# Tuning a minibinder against a MobA-like NTP transferase domain

The target was a MobA-like NTP transferase domain-containing protein from Leadbetterella byssophila.

Target sequence: MNTGAVILAGGESKRMGKIKALLPVNEIPIIRYLGDRLIETDLHPIVIVLGAHRKQIAPALEGMPIGVIDNPDWQNGLGTSLRMGLVGSYMITKGIDALIFMAVDMPEVSVDHLESLKKAAESEVEVVFTKGTDFPFIVKSSAFLQILDLNHDQAIESLKKLPHLEIDFGGMLDLNHYDDYLNYEWKP

Starting design: MTIEEFKDKARKLFLKYFENKDDEELVNKIREEFKELIEEGEKTFDKDDLFIRIVKEAYDYILKNQ

Structure prediction before any mutation:
């Protein structure tokens, strides 16, 4: 199953007065850290969706072999960013069977977690969520038309109306807790 | 025009936009070509086809961004 990745970095992300995507990890912005990890996977294409802070974030991504899409409608809700991630991914590569959506706010999604989503998606469902959190989740191409209709704040709730599963995968970092960021041991 | 020719042209125009975002004249030509491609595609293919819907969203993106 050919699976692409969409990193959502379009929101305001204003915790402690800082743009979360640009917080340093191993002397690089966290969004580059996440992108570098995904480049080492079999996920293709990799697309980052920007919005509120696009002018500040985009320079940090220069030179990466990833797609960067600006979402001018980011204020209209998460669904607009999911839609733009789909559009960017589908225009870059033929034959996408599924997309994994992930948030820059939770950058420590492991390879094992991504593989668990892909494995669960081999069933009859259209979407596989991670229990207890909005991200990451995988959407199969059979549900891509439903993504194109998303244009509101409750995009995740709308996707949950589709045939779906939830997998249990704990231990995720949430950058809304700044102390967790400061104390976390980042992998190289 | 076949659906594959349509898809190939649409992808090429979309990528060309990203390679040339700062060239206003070329961006305007890309927008015109994209519009013409969509009009032709809508005459030929099912307007509710996933790829037709995606190409129209890609065009709207190019219209809204500089």
């Amino acid at each position: 199953m050919n699976t692409g990745a969409v990193i959502l970095a379009g929101g305001e992300s204003k915790r402690m007065g800082k743009i979360k995507a640009l917080l340093p990890v191993n002397e690089i912005p966290i969004i580059r850290y996440l992108g570098d990890r995904l480049i080492e996977t079999d996920l293709h294409p990799i697309v980052i969706v920007l919005g509120a802070h696009r002018k500040q974030i985009a320079p940090a991504l220069e030179g990466m072999p990833i797609g960067v899409i600006d979402n001018p409608d980011w204020q209209n809700g998460l669904g607009t960013s999911l839609r733009m991630g789909l559009v960017g991914s589908y225009m870059i590569t033929k034959g996408i069977d599924a997309l994994i959506f992930m948030a820059v706010d939770m950058p420590e999604v492991s390879v094992d977690h991504l593989e668990s989503l892909k494995k669960a998606a081999e069933s009859e469902v259209e979407v596989v969520f991670t229990k207890g959190t909005d991200f990451p989740f995988i959407v199969k191409s059979s549900a891509f038309l439903q993504i194109l209709d998303l244009n509101h704040d409750q995009a995740i709730e709308s996707l949950k109306k589709l045939p779906h599963l939830e997998i249990d995968f704990g231990g995720m970092l949430d950058l809304n807790h700044y102390d967790d960021y400061l104390n976390y041991e980042w992998k190289p | 025009m076949t659906i594959e020719e349509f898809k190939d042209k649409a992808r090429k125009l979309f990528l060309k936009y990203f390679e040339n975002k700062d060239d206003e004249e070329l961006v305007n030509k890309i927008r015109e070509e994209f519009k013409e491609l969509i009009e032709e595609g809508e005459k030929t293919f099912d307007k509710d086809d996933l790829f037709i819907r995606i190409v129209k969203e890609a065009y709207d993106y190019i219209l809204k961004n500089q």

Every structure and outcome here was computed, and none was measured in a laboratory.

The 66-residue binder lay against the target with helices 1 and 3. On helix 3, I54 sat among target L86, V87, Y90, M91 and L148, while Y61 lay against target I69, D70 and M84. From helix 1, R11 hydrogen-bonded to the backbone of target Y90, and F14 touched target I69 and M91. Each trial modified the incumbent, the best design so far, and was compared with it.

## Trial 1

Substituting F to W at position 14 and R to L at position 53 gave far poorer predicted binding. Binder F14 had rested on target I69 and M91, and R53 had formed a salt bridge with target D149. The variant could not be placed reliably, so neither added bulk nor lost charge could be singled out. The starting design stayed.

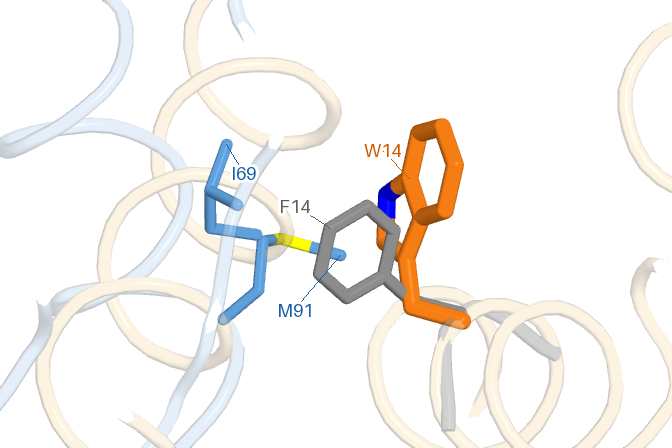
F14W, laid onto the earlier pose near target I69 and M91, with the old side chain gray, the new one orange and target residues blue. Only one of the repeated predictions is pictured each time, with dashes for its possible hydrogen bonds; only those that persist from model to model count as bonds in the text.

## Trial 2

With T to L at position 44 and F to D at position 51, predicted affinity went up. Position 44, on helix 2, made no lasting target contact either way. On helix 3, F51 had lain against target Y90 and M91, whereas D51 hydrogen-bonded to Y90. A polar partner may suit that tyrosine's hydroxyl, though the substitutions were not tested separately. Both were carried forward.

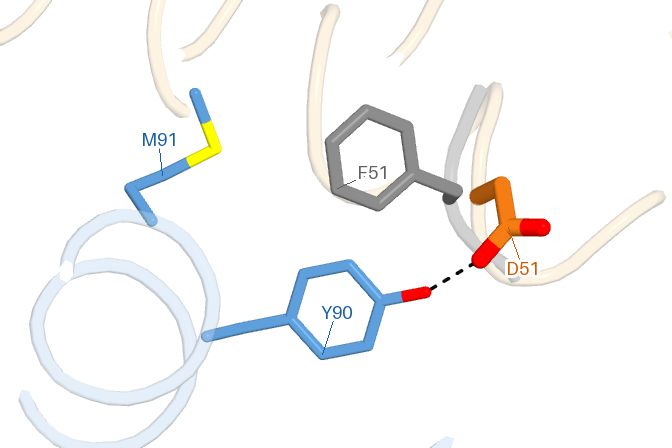
F51D beside target Y90 and M91.

## Trial 3

Changing F to M at position 34 and I to L at position 54 was expected to leave binding on par with the incumbent. Position 34, on helix 2, stayed clear of the target. L54 retained isoleucine's contacts with target L86, V87, Y90 and L148, suggesting that this hydrophobic patch accepted either shape. Neither substitution was kept.

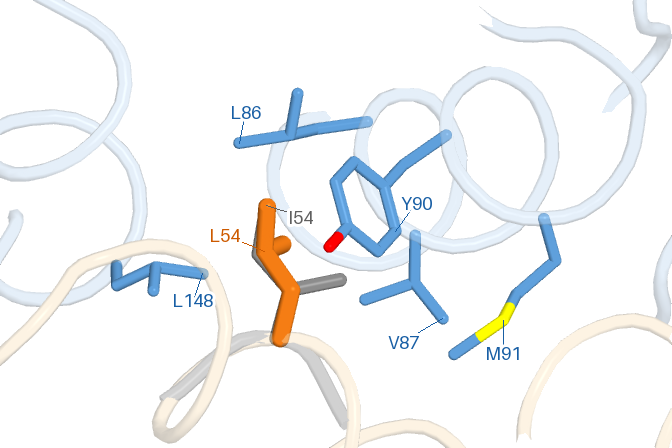
I54L among target L86, V87, Y90, M91 and L148.

## Trial 4

The changes were F to E at position 14 and E to Y at position 57, and the modelled hold became far looser. E14 still touched target M91, but put a charge against a nonpolar side chain. Y57, on helix 3, added contacts with target R83 and L148, including a hydrogen bond to R83. Meanwhile binder R11 and Y61 lost their hydrogen bonds to the target backbone, which may have outweighed those gains. The incumbent stayed.

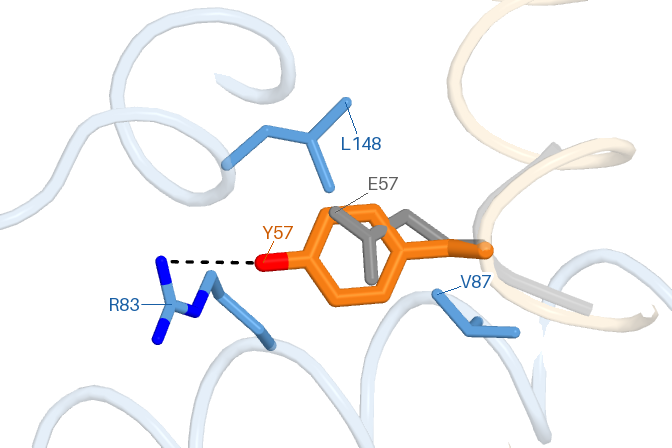
E57Y near target R83, V87 and L148.

## Trial 5

A variant with R to I at position 53 and V to M at position 55 showed essentially unchanged predicted binding. I53 still touched target L148 but gave up the salt bridge to D149. M55 reached target Y90 and M91, where valine had only grazed M91. Either the bridge mattered little or the extra packing offset its loss. The pair was dropped.

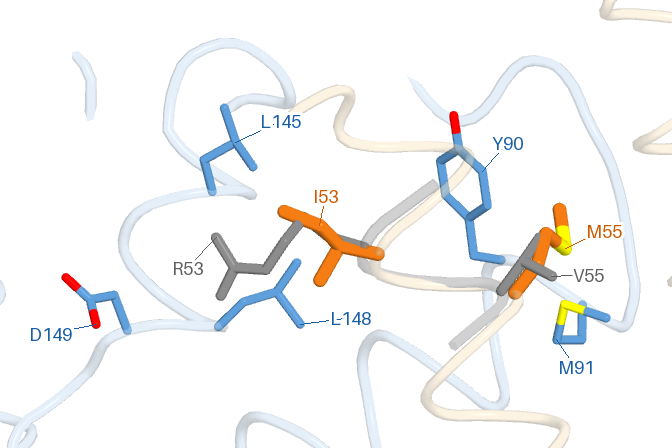
R53I and V55M with target Y90, M91, L145, L148 and D149.

## Trial 6

After substituting L to Y at position 50 and A to W at position 58, predicted affinity fell steeply. Both sat on helix 3, L50 against target F144 and L145, and A58 against target M91. No dependable pose emerged, so crowding by the larger rings was only a plausible explanation. The incumbent stayed.

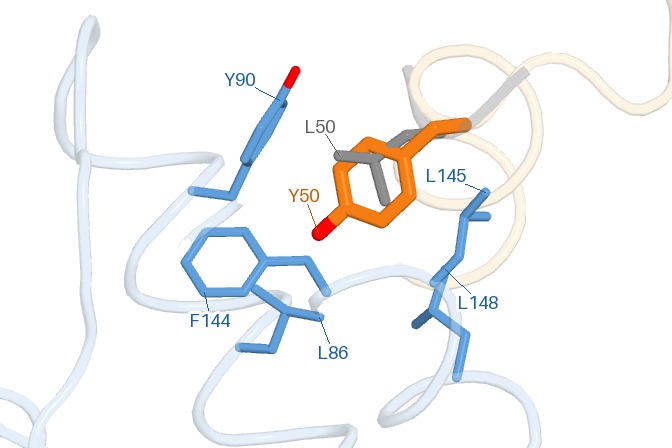
L50Y, laid onto the earlier pose, near target Y90, F144 and L145.

## Trial 7

Changing R to E at position 11 and V to L at position 55 was expected to weaken binding. Binder R11 had hydrogen-bonded to the backbone of target Y90 and lain along M91 and K94; E11 only brushed that region. Glutamate cannot ordinarily donate a hydrogen bond to a backbone carbonyl, a likely reason for the loss. L55, like valine, hardly reached target M91. Neither was kept.

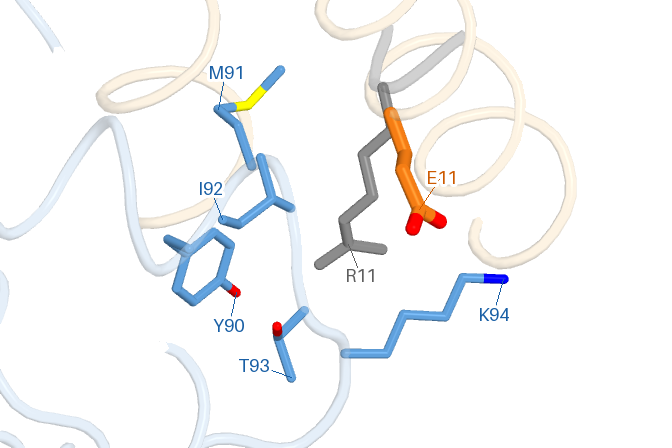
R11E beside target Y90, M91, I92, T93 and K94.

## Trial 8

The changes were D to E at position 8 and E to R at position 57, and the computed hold loosened. On helix 1, E8 preserved aspartate's salt bridge to target K94. R57 gained a hydrogen bond to the backbone of target L148 but brought positive charge close to target R83. That repulsion may have contributed, as may binder R11 losing its backbone hydrogen bond. The incumbent stayed.

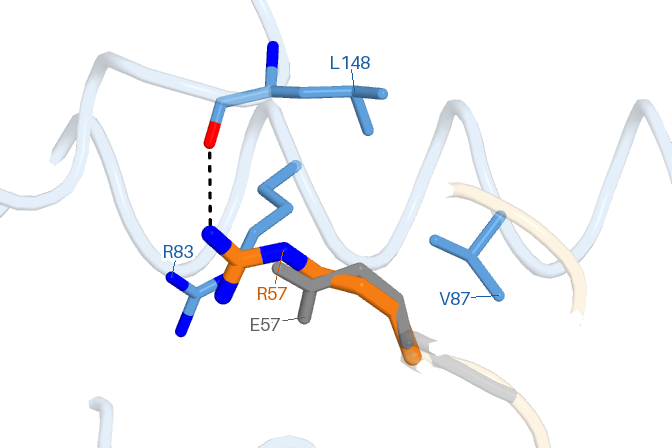
E57R near target R83, V87 and L148.

## Trial 9

Substituting R to F at position 11 and I to V at position 54 gave poorer predicted binding. F11 touched target M91 and I92, but its ring could not replace the hydrogen bond to Y90. The smaller V54 touched target Y90 and M91 while losing L86, V87 and L148. Binder D8 also lost its salt bridge to target K94. Any of these losses could have mattered, and the pair was dropped.

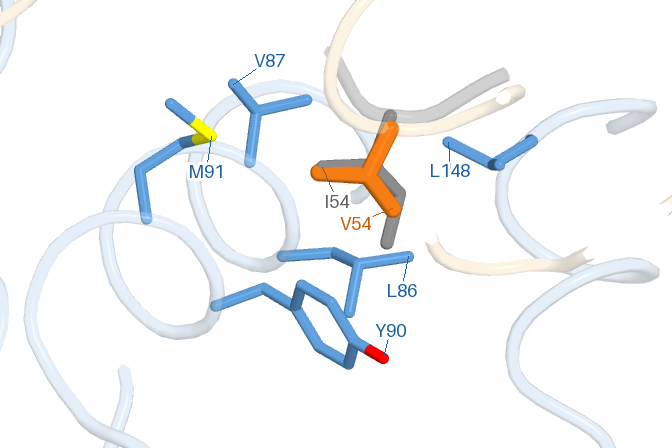
I54V among target L86, V87, Y90, M91 and L148.

## Trial 10

With A to W at position 10 and L to I at position 50, predicted affinity stayed about the same. On helix 1, W10 extended to target Y90 and M91, whereas alanine had scarcely reached M91. I50 kept target F144 and L145 and added Y90. Binder D51 lost its hydrogen bond to Y90, perhaps cancelling the extra packing. The incumbent stayed.

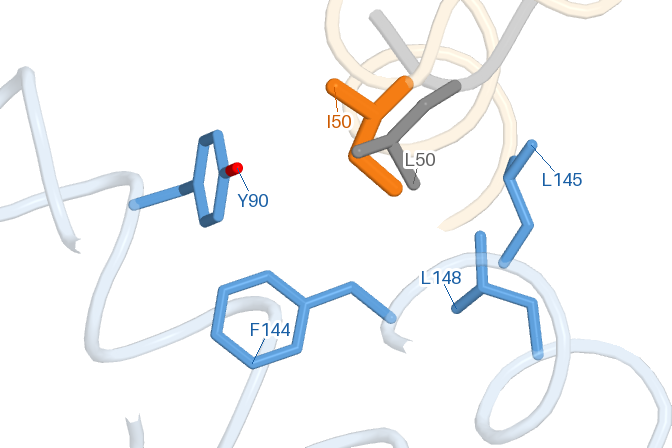
L50I near target Y90, F144, L145 and L148.

## Trial 11

Changing I to V at position 54 and K to Q at position 64 was expected to leave binding level with the incumbent. V54 touched target V87, Y90 and M91. Near the end of helix 3, Q64 gave up lysine's salt bridge to target D73. Both losses seemed tolerable, and valine's acceptance here pointed to position 11 as the likelier problem in trial 9. Neither was kept.

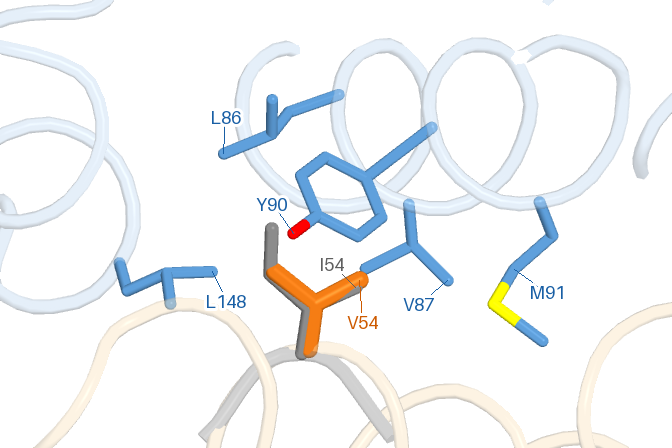
I54V with target L86, V87, Y90, M91 and L148.

## Trial 12

The changes were I to F at position 54 and K to H at position 64, and the modelled hold became much looser. F54 kept isoleucine's partners and reached target F144, while binder L50 lost touch with F144. H64 lost target P72 and D73. Since giving up the D73 bridge had been tolerated before, an oversized ring at position 54 was the stronger suspect. The incumbent stayed.

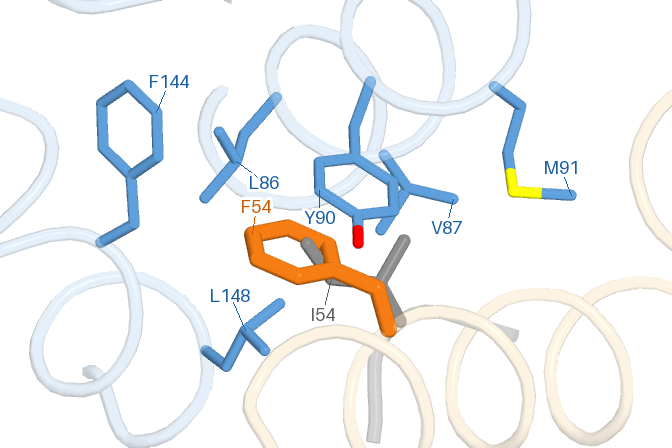
I54F among target L86, V87, Y90, M91, F144 and L148.

## Trial 13

A variant with K to E at position 7 and A to H at position 58 showed poorer predicted binding. On helix 1, E7 touched target K94, whereas lysine had touched Y90. H58 traded alanine's contact with target M91 for V87, hydrogen-bonding to its backbone. Binder R11 and D51 both lost their hydrogen bonds to target Y90, possibly because histidine needed more room. The pair was dropped.

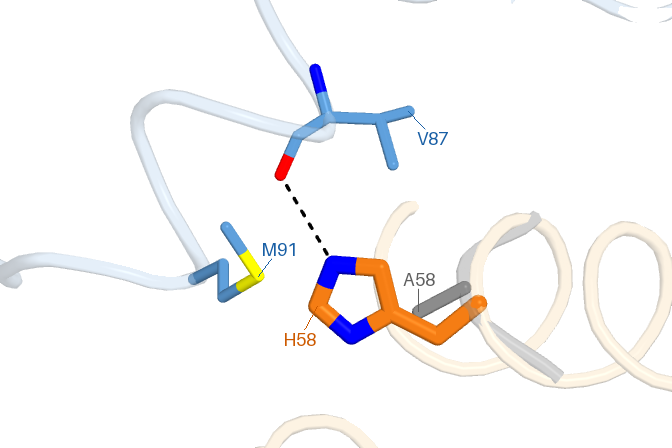
A58H beside target V87 and M91.

## Trial 14

After substituting L to Y at position 50 and V to M at position 55, predicted affinity dropped sharply. Y50 touched target Y90 and L145 but lost F144. M55 lay on target Y90 and M91, just as in trial 5, where it had been tolerated. Together with trial 6, this suggested that tyrosine fitted poorly at position 50. The incumbent stayed.

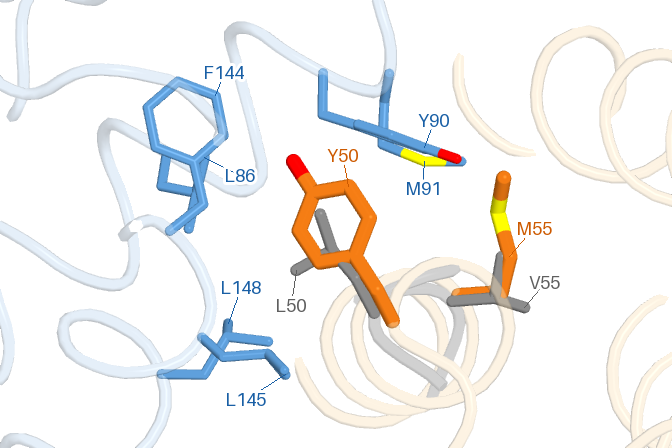
L50Y and V55M near target Y90, M91, F144 and L145.

## Trial 15

Changing F to V at position 18 and L to R at position 50 was expected to give binding comparable to the incumbent's. On helix 1, F18 had only skimmed target V68, and V18 made no lasting contact. R50 lost target F144 but kept L145 and hydrogen-bonded to the backbone of S141, so a flexible chain apparently fitted where tyrosine had not. Elsewhere, binder F14, L15 and K21 gained contacts with target I69, I92 and D70, respectively. Neither substitution was kept.

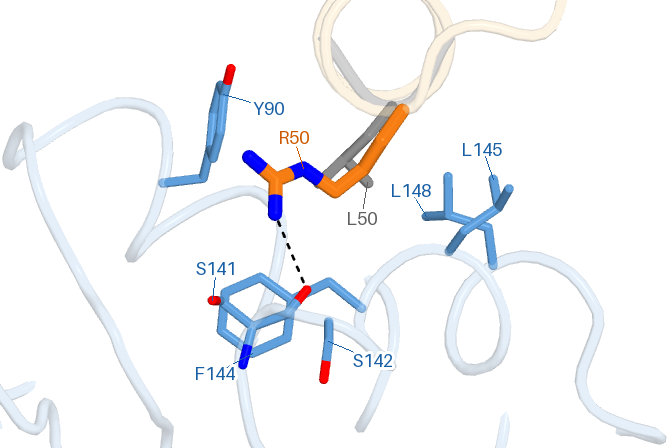
L50R near target S141, F144 and L145.

## Trial 16

The changes were A to D at position 10 and R to L at position 11, and the computed hold loosened. D10 formed a salt bridge with target K94, but binder D8 lost its own. L11 touched target T93 and K94 without bonding to the Y90 backbone, echoing the glutamate and phenylalanine variants. Binder D51 also lost its hydrogen bond. The incumbent stayed.

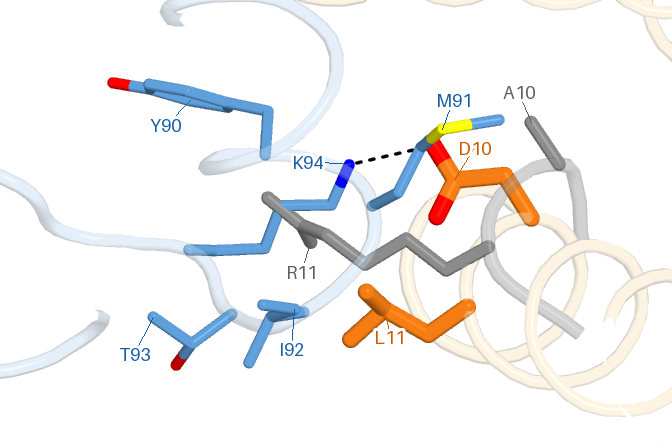
R11L and A10D beside target Y90, M91, T93 and K94.

## Trial 17

Substituting R to Q at position 11 and F to L at position 18 gave better predicted binding. Q11 hydrogen-bonded to the backbones of both target Y90 and T93, and its neutral amide avoided placing positive charge beside target K94. L18 settled against target I69. Binder F14, L15 and K21 gained the same contacts as in trial 15, which had shown no improvement. That hinted at a role for Q11 or L18's own contacts, though neither was isolated. Both were carried forward.

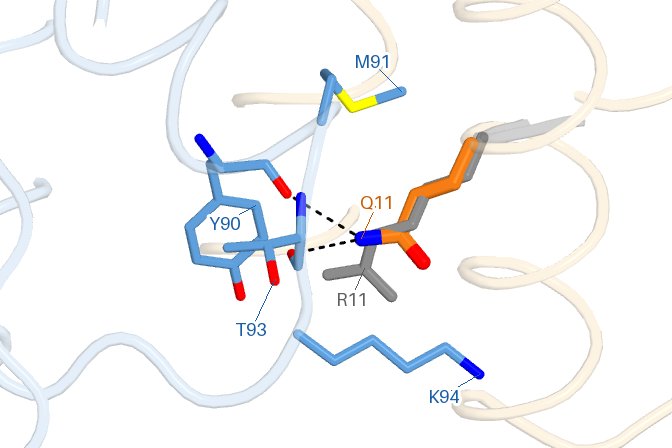
R11Q with target Y90, M91, T93 and K94.

## Trial 18

With I to M at position 54 and Q to N at position 66, predicted affinity held about level. M54 exchanged target M91 for F144 while keeping L86, V87, Y90 and L148, another apparently acceptable way to fill this patch. Position 66, the binder's last residue, made no lasting contact either way. The incumbent stayed.

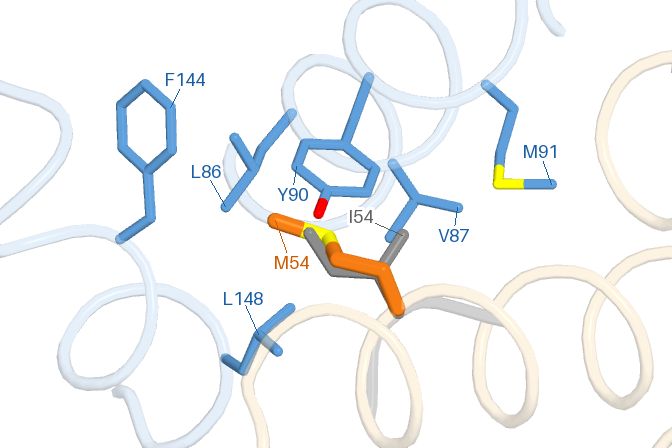
I54M among target L86, V87, Y90, M91, F144 and L148.

## What the target wants

The best design came from trial 17 and carried R11Q, F18L, T44L and F51D. Its interface was confidently modelled, and it was predicted to bind better than the start.

Final design: MTIEEFKDKAQKLFLKYLENKDDEELVNKIREEFKELIEEGEKLFDKDDLDIRIVKEAYDYILKNQ

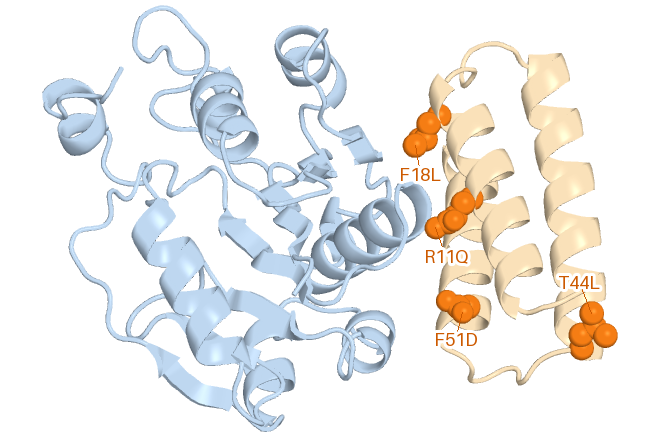
The final complex, with the target pale blue, the binder pale orange and side chains that differ from the start as orange spheres.

Because substitutions came in pairs, these lessons remain inferences. The predictions favored a nonaromatic hydrophobic residue at binder position 54, facing target V87 and Y90, with isoleucine, leucine, valine and methionine all tolerated. They favored keeping F14 and a small A58 against target M91, and L18 by target I69. Binder Y61 also bore on I69, but was never varied.

Among polar contacts, the predictions favored a hydrogen-bond donor at position 11 for the backbone around target Y90, with glutamine in the best design. That design also set D51 beside target Y90 and E57 opposite target R83. The salt bridges from binder R53 and K64 appeared more negotiable.

The predictions argued against tyrosine at position 50, where leucine, isoleucine and arginine all served, and against large rings at 54 or 58. Variants with tryptophan or glutamate at 14, tyrosine or arginine at 57, or no donor at 11 also fared worse.